# Nanobody substitutions against a bacterial PIN domain-containing protein

The target, a bacterial PIN domain-containing protein: MIYLDTHIVVWLYSGDIGRLSNLSIALINEHDLFVSPIVILELQYLYEIKRITKKASDVIADLSNRIGLEVCNKDFINIITKATNLKWTRDPFDRIIVSNAALGGDVLVTKDQAMLNNYNNSKW

The starting nanobody, numbered sequentially along its chain: QLQLVESGGGLVQAGGSMRLSCAASGTTLPVFKGWHRQAPGKQRELVAKILKDVTYYDDSVKGRFTISRDNTKNTVYLQMNSLKVEDTAVYYCAAIDIDDPDTDYWGQGTQVTVSS

Backbone model:
């Protein structure tokens, strides 16, 4: 299984897959796809500030149907406890996204350079 | 080393249909990226991409072209309907080898010529 950050989800939904690296393409093709539940909240925030044109529920439902995207159900208290120890970013979405993947040592697909530099199982 | 061979091109009248195939060999794990084309005197341009069930089409071919793949045959297809003279080009498929994702592989291309 692999986890996707919010930008990857947006690009998959919009069909802007030319932005994906070759490694990201290979990983997405070969693995079951998951997102942290916090990605849903970040998608809704992006919709509300007009950065994307569809609400979070539409995006998640579409990708669930088309590519089998699943929302992770790992223990939220454990994710948050891990996120409180993650100091290299102040962005609460990023802290939770990384901690959700890191709880099981899972791969996180992301273009974010801070994540790539600080989480060993982040890939691009 | 991953090798790609396109086939199915040729001469077709405007309004006609044609199906291109791109077969991969030399690895058991090709990951197809999609189809591009290059008309005379122009740069190579995207036609269609595929990633799992996410597809993208250039606006000039939307509704007329369909990309698909058959993983059991290591083959990707481009079904082209309602062909226009401006679709005349050499068509290339692109893929990566999952064991060497830093290298893009291209076929030698197949000529599609649409006459009026």
């Amino acid at each position: 299984m692999i986890y996707l950050d919010t930008h990857i989800v947006v690009w998959l939904y919009s069909g802007d897959i030319g932005r994906l690296s070759n490694l990201s393409i290979a990983l997405i093709n070969e693995h079951d796809l998951f997102v942290s539940p916090i990605v849903i909240l970040e998608l809704q925030y992006l919709y509300e500030i007009k950065r994307i044109t569809k609400k979070a529920s539409d995006v998640i439902a579409d990708l669930s149907n088309r590519i089998g995207l699943e929302v992770c159900n790992k223990d939220f208290i454990n994710i948050i406890t891990k996120a409180t120890n993650l100091k290299w970013t102040r962005d609460p979405f990023d802290r939770i996204i990384v901690s959700n993947a890191a709880l099981g040592g899972d791969v996180l697909v992301t273009k974010d350079q801070a994540m790539l530099n600080n989480y060993n199982n982040s890939k691009w | 080393q991953l090798q790609l061979v396109e086939s199915g091109g040729g001469l077709v009248q405007a309004g006609g249909s044609m199906r291109l195939s791109c077969a991969a060999s030399g690895t058991t794990l090709p990951v197809f990226k999609g189809w591009h084309r290059q008309a005379p005197g122009k740069q190579r341009e995207l036609v269609a991409k595929i990633l799992k069930d996410v597809t993208y089409y250039d606006d000039s071919v939307k509704g007329r072209f369909t990309i698909s793949r058959d993983n059991t045959k290591n083959t990707v297809y481009l079904q082209m309907n309602s062909l226009k003279v401006e679709d005349t080009a050499v068509y290339y498929c692109a893929a990566i080898d999952i064991d060497d994702p830093d290298t893009d592989y291209w076929g030698q291309g197949t000529q599609v010529t649409v006459s009026s």

All structures and binding effects described here are computed predictions, not measurements.

## L51F

What happens when Leu51, in the binder's CDR2, becomes phenylalanine?

The substitution is predicted to weaken binding greatly, so the starting design remains the current lead. Leu51 nestles against target Ile17, Ile25, Ile28 and Asn29, whereas the variant cannot be placed reliably on the target. Phenylalanine is also hydrophobic, but its rigid ring is probably too bulky here.

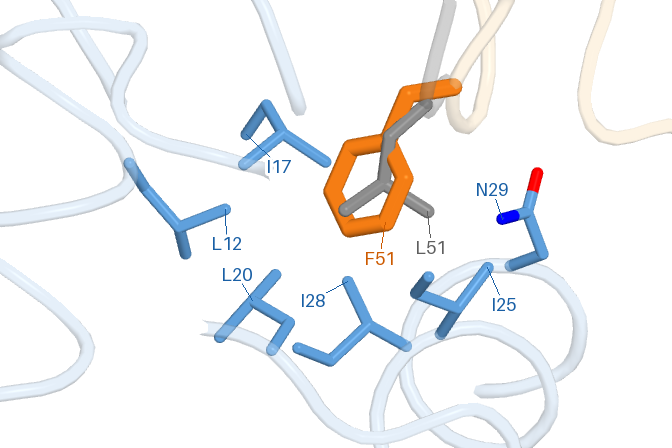
L51F near target Ile17, Ile25, Ile28 and Asn29, with the old side chain gray, the new one orange and target residues blue. Each close-up shows one of several predicted models, with close polar atoms joined by dashes; the text counts only contacts that most of the models share.

## Y56Q

How does glutamine compare with tyrosine at CDR2 position 56?

It is predicted to strengthen binding, and this variant becomes the current lead. Tyr56 only grazes target Gly15, while Gln56 rests against target Asp16 and Ile17 and hydrogen-bonds to the Gly18 backbone. A flexible amide seems better able to reach that backbone. Among other shifts, binder Val54 now meets target Ile17.

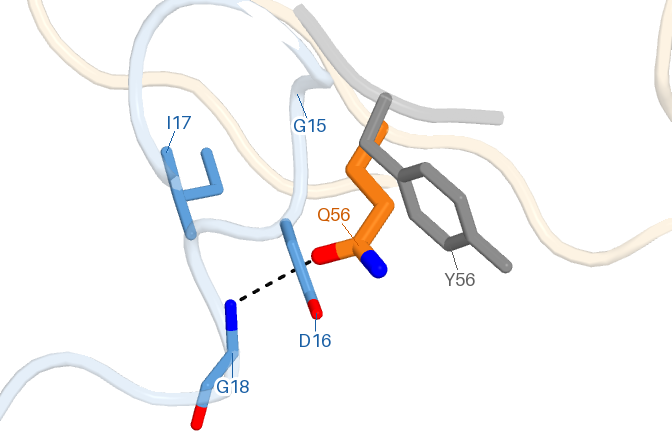
Y56Q beside target Gly15, Asp16, Ile17 and Gly18.

## D53G

What follows from removing the side chain of Asp53 in CDR2?

Predicted binding strengthens, and D53G is carried forward. Asp53 lies against target Arg66, whereas glycine only skims Arg66 and Ile67. The binder's framework Arg69 gains a hydrogen bond to target Asn29, although contacts with target Glu30 and Leu33 are lost. Glycine's small size and flexibility may let the loop settle more comfortably.

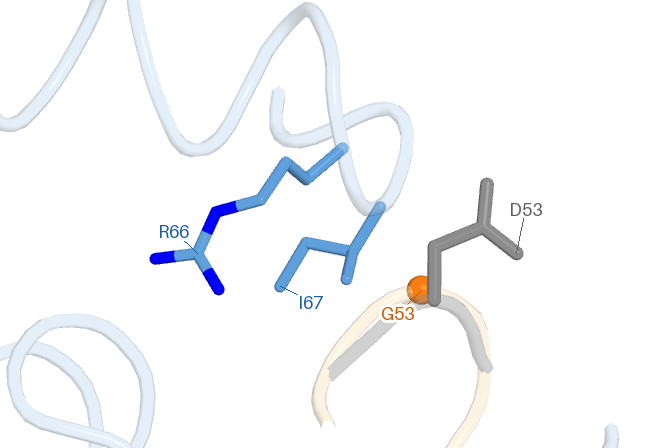
D53G next to target Arg66 and Ile67.

## D102E

Does lengthening Asp102 of CDR3 to glutamate matter?

Binding is predicted to stay about the same, and the current lead keeps aspartate. Either acid merely brushes target Asn22, so the extra reach apparently finds no partner.

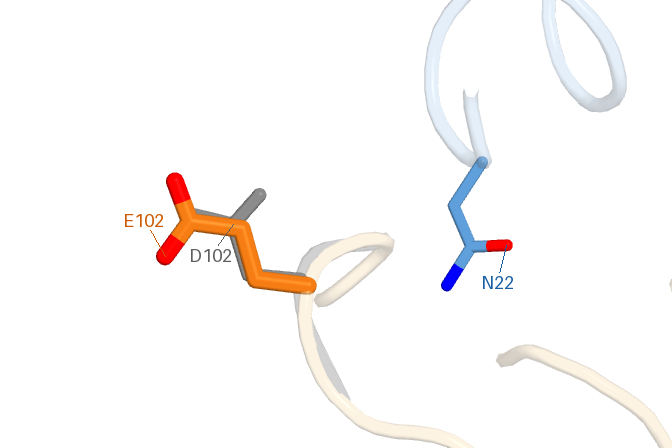
D102E with target Asn22.

## V54G

What is the effect of glycine in place of Val54 in CDR2?

V54G is predicted to weaken binding sharply, so valine stays. Val54 leans on target Ile17, and without its side chain no dependable bound arrangement emerges. Glycine probably gives up useful hydrophobic contact and may also loosen the loop, which already has Gly53 next door.

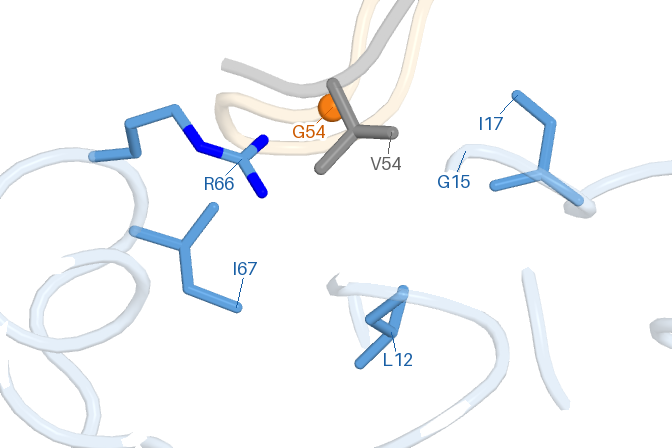
V54G among target Leu12, Gly15, Ile17, Arg66 and Ile67.

## I98S

How does the binder fare with serine replacing Ile98 in CDR3?

This substitution is predicted to strengthen binding and joins the current lead. Ile98 sets a hydrocarbon against target Glu30; serine keeps the contact and adds a hydrogen bond, plausibly a better match for an acidic partner. Elsewhere, binder Gln56 gains a hydrogen bond to the target Ile17 backbone, while binder Val31 leaves target Ala26.

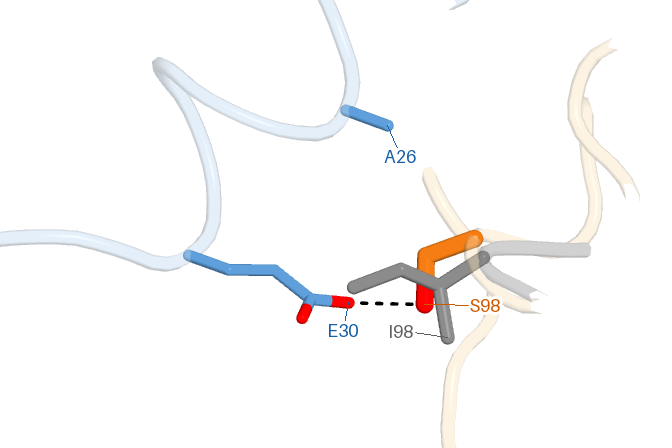
I98S beside target Ala26 and Glu30.

## G53L

What if Gly53 in CDR2 becomes leucine?

Predicted binding weakens severely, and glycine is retained. Gly53 sits just at the edge of target Arg66 and Ile67, and the leucine variant yields no trustworthy complex. A large, branched side chain may crowd those residues or distort the loop.

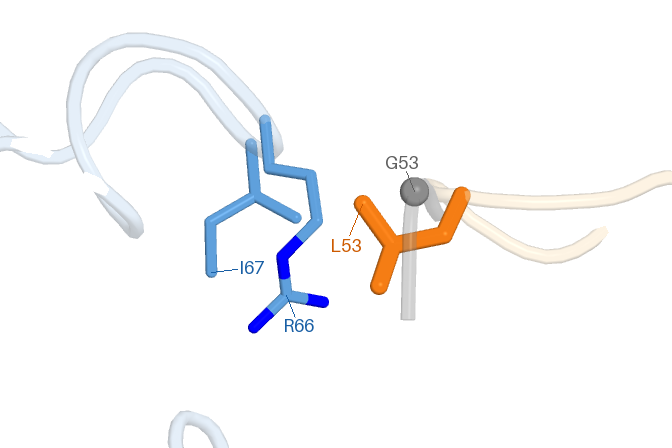
G53L next to target Arg66 and Ile67.

## L51D

How does aspartate perform at CDR2 position 51?

It is predicted to weaken binding drastically and is not kept. Leucine's fit against target Ile17, Ile25, Ile28 and Asn29 gives way to an uncertain binding mode. Burying a carboxylate among isoleucines would probably strip away its water with little compensation.

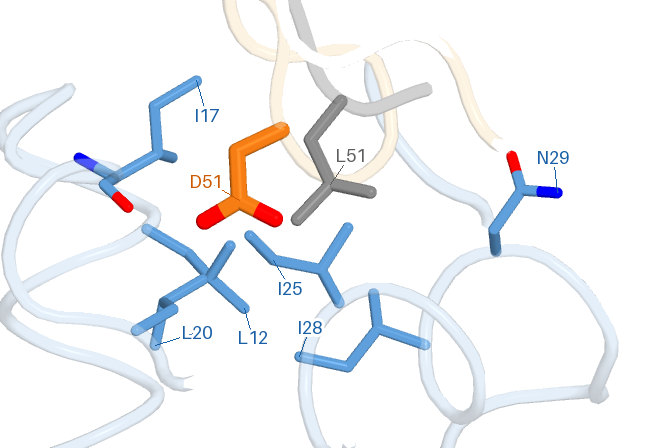
L51D laid onto the earlier design's pose, near target Ile17, Ile25, Ile28 and Asn29.

## I96T

What does threonine do in place of Ile96 in CDR3?

Much weaker binding is predicted, leaving the current lead unchanged. Ile96 presses against target Asn22, but Thr96 holds no lasting contact with the target. Both branch at the beta carbon, so threonine's shorter reach and greater polarity are the likely causes.

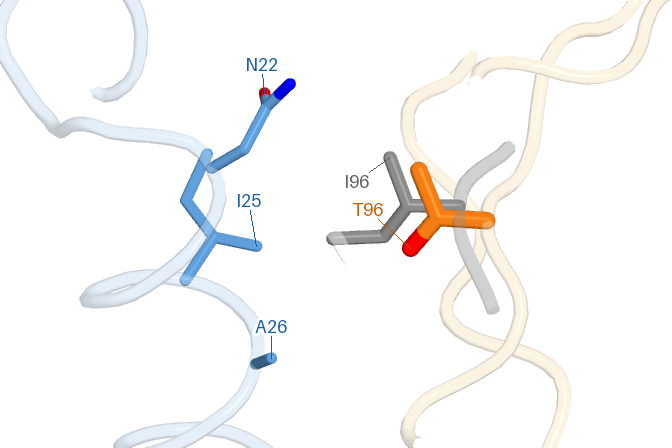
I96T with target Asn22, Ile25 and Ala26.

## G53S

Does serine at CDR2 position 53 make a difference?

Predicted binding is essentially unchanged, and Gly53 stays. Where glycine only skims target Arg66 and Ile67, serine hydrogen-bonds to the Arg66 backbone. However, binder Gln56 loses its bond to the target Ile17 backbone, which may offset the gain. The position seems to accommodate very small residues.

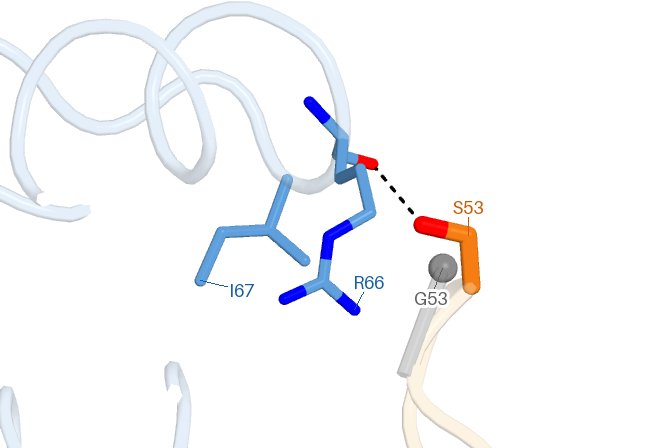
G53S beside target Arg66 and Ile67.

## Q56E

What comes of turning Gln56 in CDR2 into glutamate?

The substitution is predicted to leave binding much as it is, so glutamine remains. Glu56 preserves the hydrogen bonds to the backbone of target Ile17 and Gly18 and still lies against Gly15 and Asp16. It loses packing with Ile17 and brings a like charge near Asp16, which suggests that the backbone bonds matter more than either drawback.

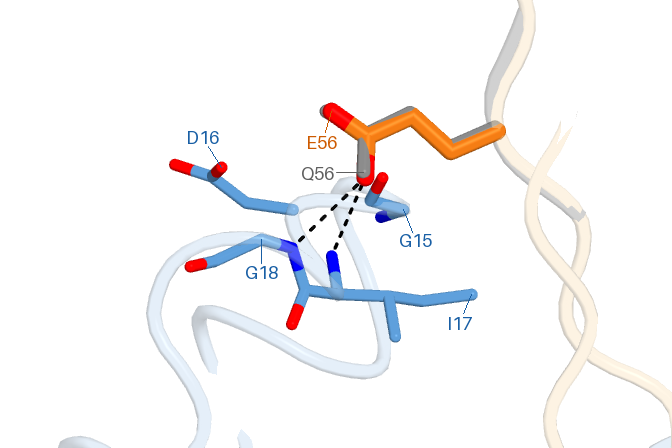
Q56E alongside target Gly15, Asp16, Ile17 and Gly18.

## D102N

And if Asp102 in CDR3 is neutralized to asparagine?

Little change in binding is predicted, and the current lead stands. Aspartate's glancing contact with target Asn22 disappears, as does the bond from binder Gln56 to the target Ile17 backbone. Together with D102E, this suggests that neither length nor charge counts for much here.

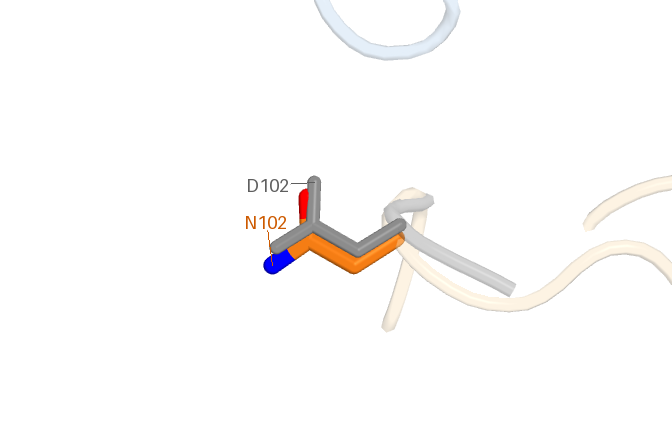
D102N, with no target residue close enough to be drawn.

## L51I

How does Leu51 in CDR2 compare with its isomer, isoleucine?

The swap is predicted to weaken binding substantially, so leucine is kept. Ile51 still meets target Ile17, Ile25 and Ile28 but trades Asn29 for Leu20. Binder Gln56 loses contact with target Asp16, while binder Val31 and Lys52 gain contacts. These shifts do not explain so large a drop, though branching nearer the backbone may strain the fit.

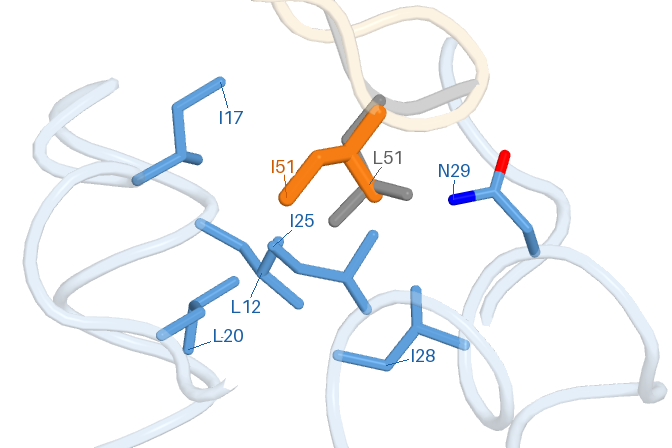
L51I among target Ile17, Leu20, Ile25, Ile28 and Asn29.

## I96V

What results when Ile96 in CDR3 is shortened to valine?

Predicted binding weakens, and isoleucine stays. Valine hardly reaches target Asn22, against which isoleucine rests, and a new contact between binder Val31 and target Ala26 apparently fails to compensate. The loss is milder than with threonine, suggesting that both length and nonpolar character matter.

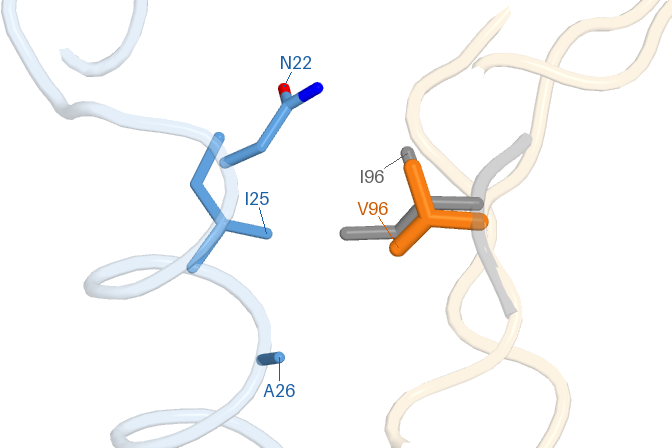
I96V near target Asn22, Ile25 and Ala26.

## K52F

How does the binder respond to phenylalanine in place of Lys52 in CDR2?

K52F is predicted to weaken binding greatly and is set aside. Lys52 hydrogen-bonds to the backbone of target Ile28 and His31 while lying along Asn29 and Ile67. The variant has no convincing docked structure, perhaps because a phenyl ring cannot donate those bonds.

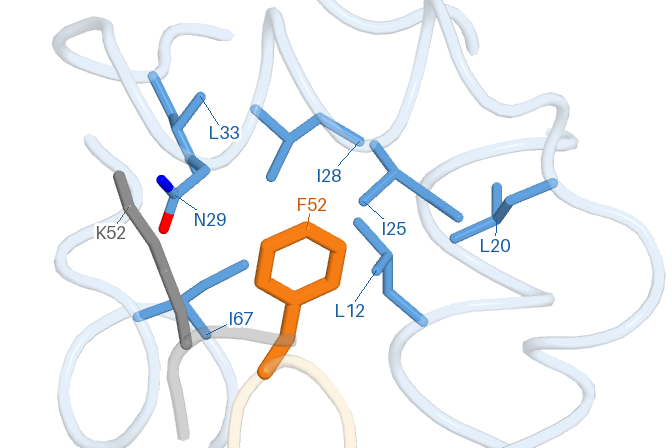
K52F among target Ile25, Ile28, Asn29, Leu33 and Ile67.

## K52N

What about asparagine at the same binder position?

Far weaker binding is predicted, so the current lead retains Lys52. Asn52 keeps only the contact with target Ile67, losing Asn29 and the bonds to the Ile28 and His31 backbone. Asparagine can donate hydrogen bonds, but it is probably too short to deliver them here.

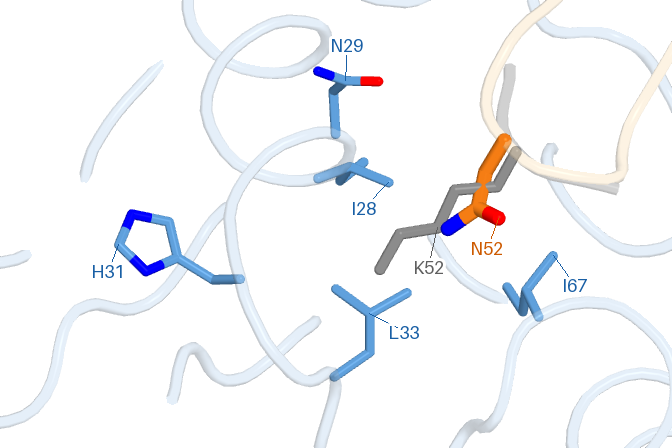
K52N with target Ile28, Asn29, His31, Leu33 and Ile67.

## D53G/Y56Q/I98S

The best design overall carries D53G/Y56Q/I98S and is predicted to bind far more strongly than the start, with a confidently modelled interface.

Its sequence: QLQLVESGGGLVQAGGSMRLSCAASGTTLPVFKGWHRQAPGKQRELVAKILKGVTQYDDSVKGRFTISRDNTKNTVYLQMNSLKVEDTAVYYCAAIDSDDPDTDYWGQGTQVTVSS

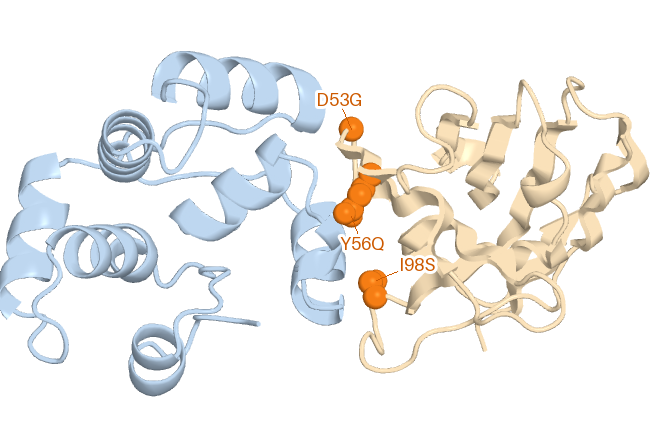
The final complex, with the target pale blue, the binder pale orange and the D53G/Y56Q/I98S positions as orange spheres.

In the binder's CDR2, the predictions favor leucine at 51 against target Ile17, Ile25 and Ile28, with binder Val54 also covering Ile17. They favor lysine's long hydrogen-bond donor at 52, glycine or serine at 53, and glutamine or glutamate at 56 to engage the target backbone at Ile17 and Gly18.

In CDR3, they favor isoleucine at 96 against target Asn22 and serine's small hydroxyl side chain at 98 for target Glu30, while position 102 accepts similar polar residues. Binder Lys33, Asp104 and the Pro101 backbone also hydrogen-bond to target Asn22, and binder Arg69 to target Asn29, though no variant tests their importance.

The predictions disfavor a ring, a negative charge or beta branching at binder position 51, an aromatic or short residue at 52, bulk at 53, glycine at 54, and a shorter or more polar side chain at 96.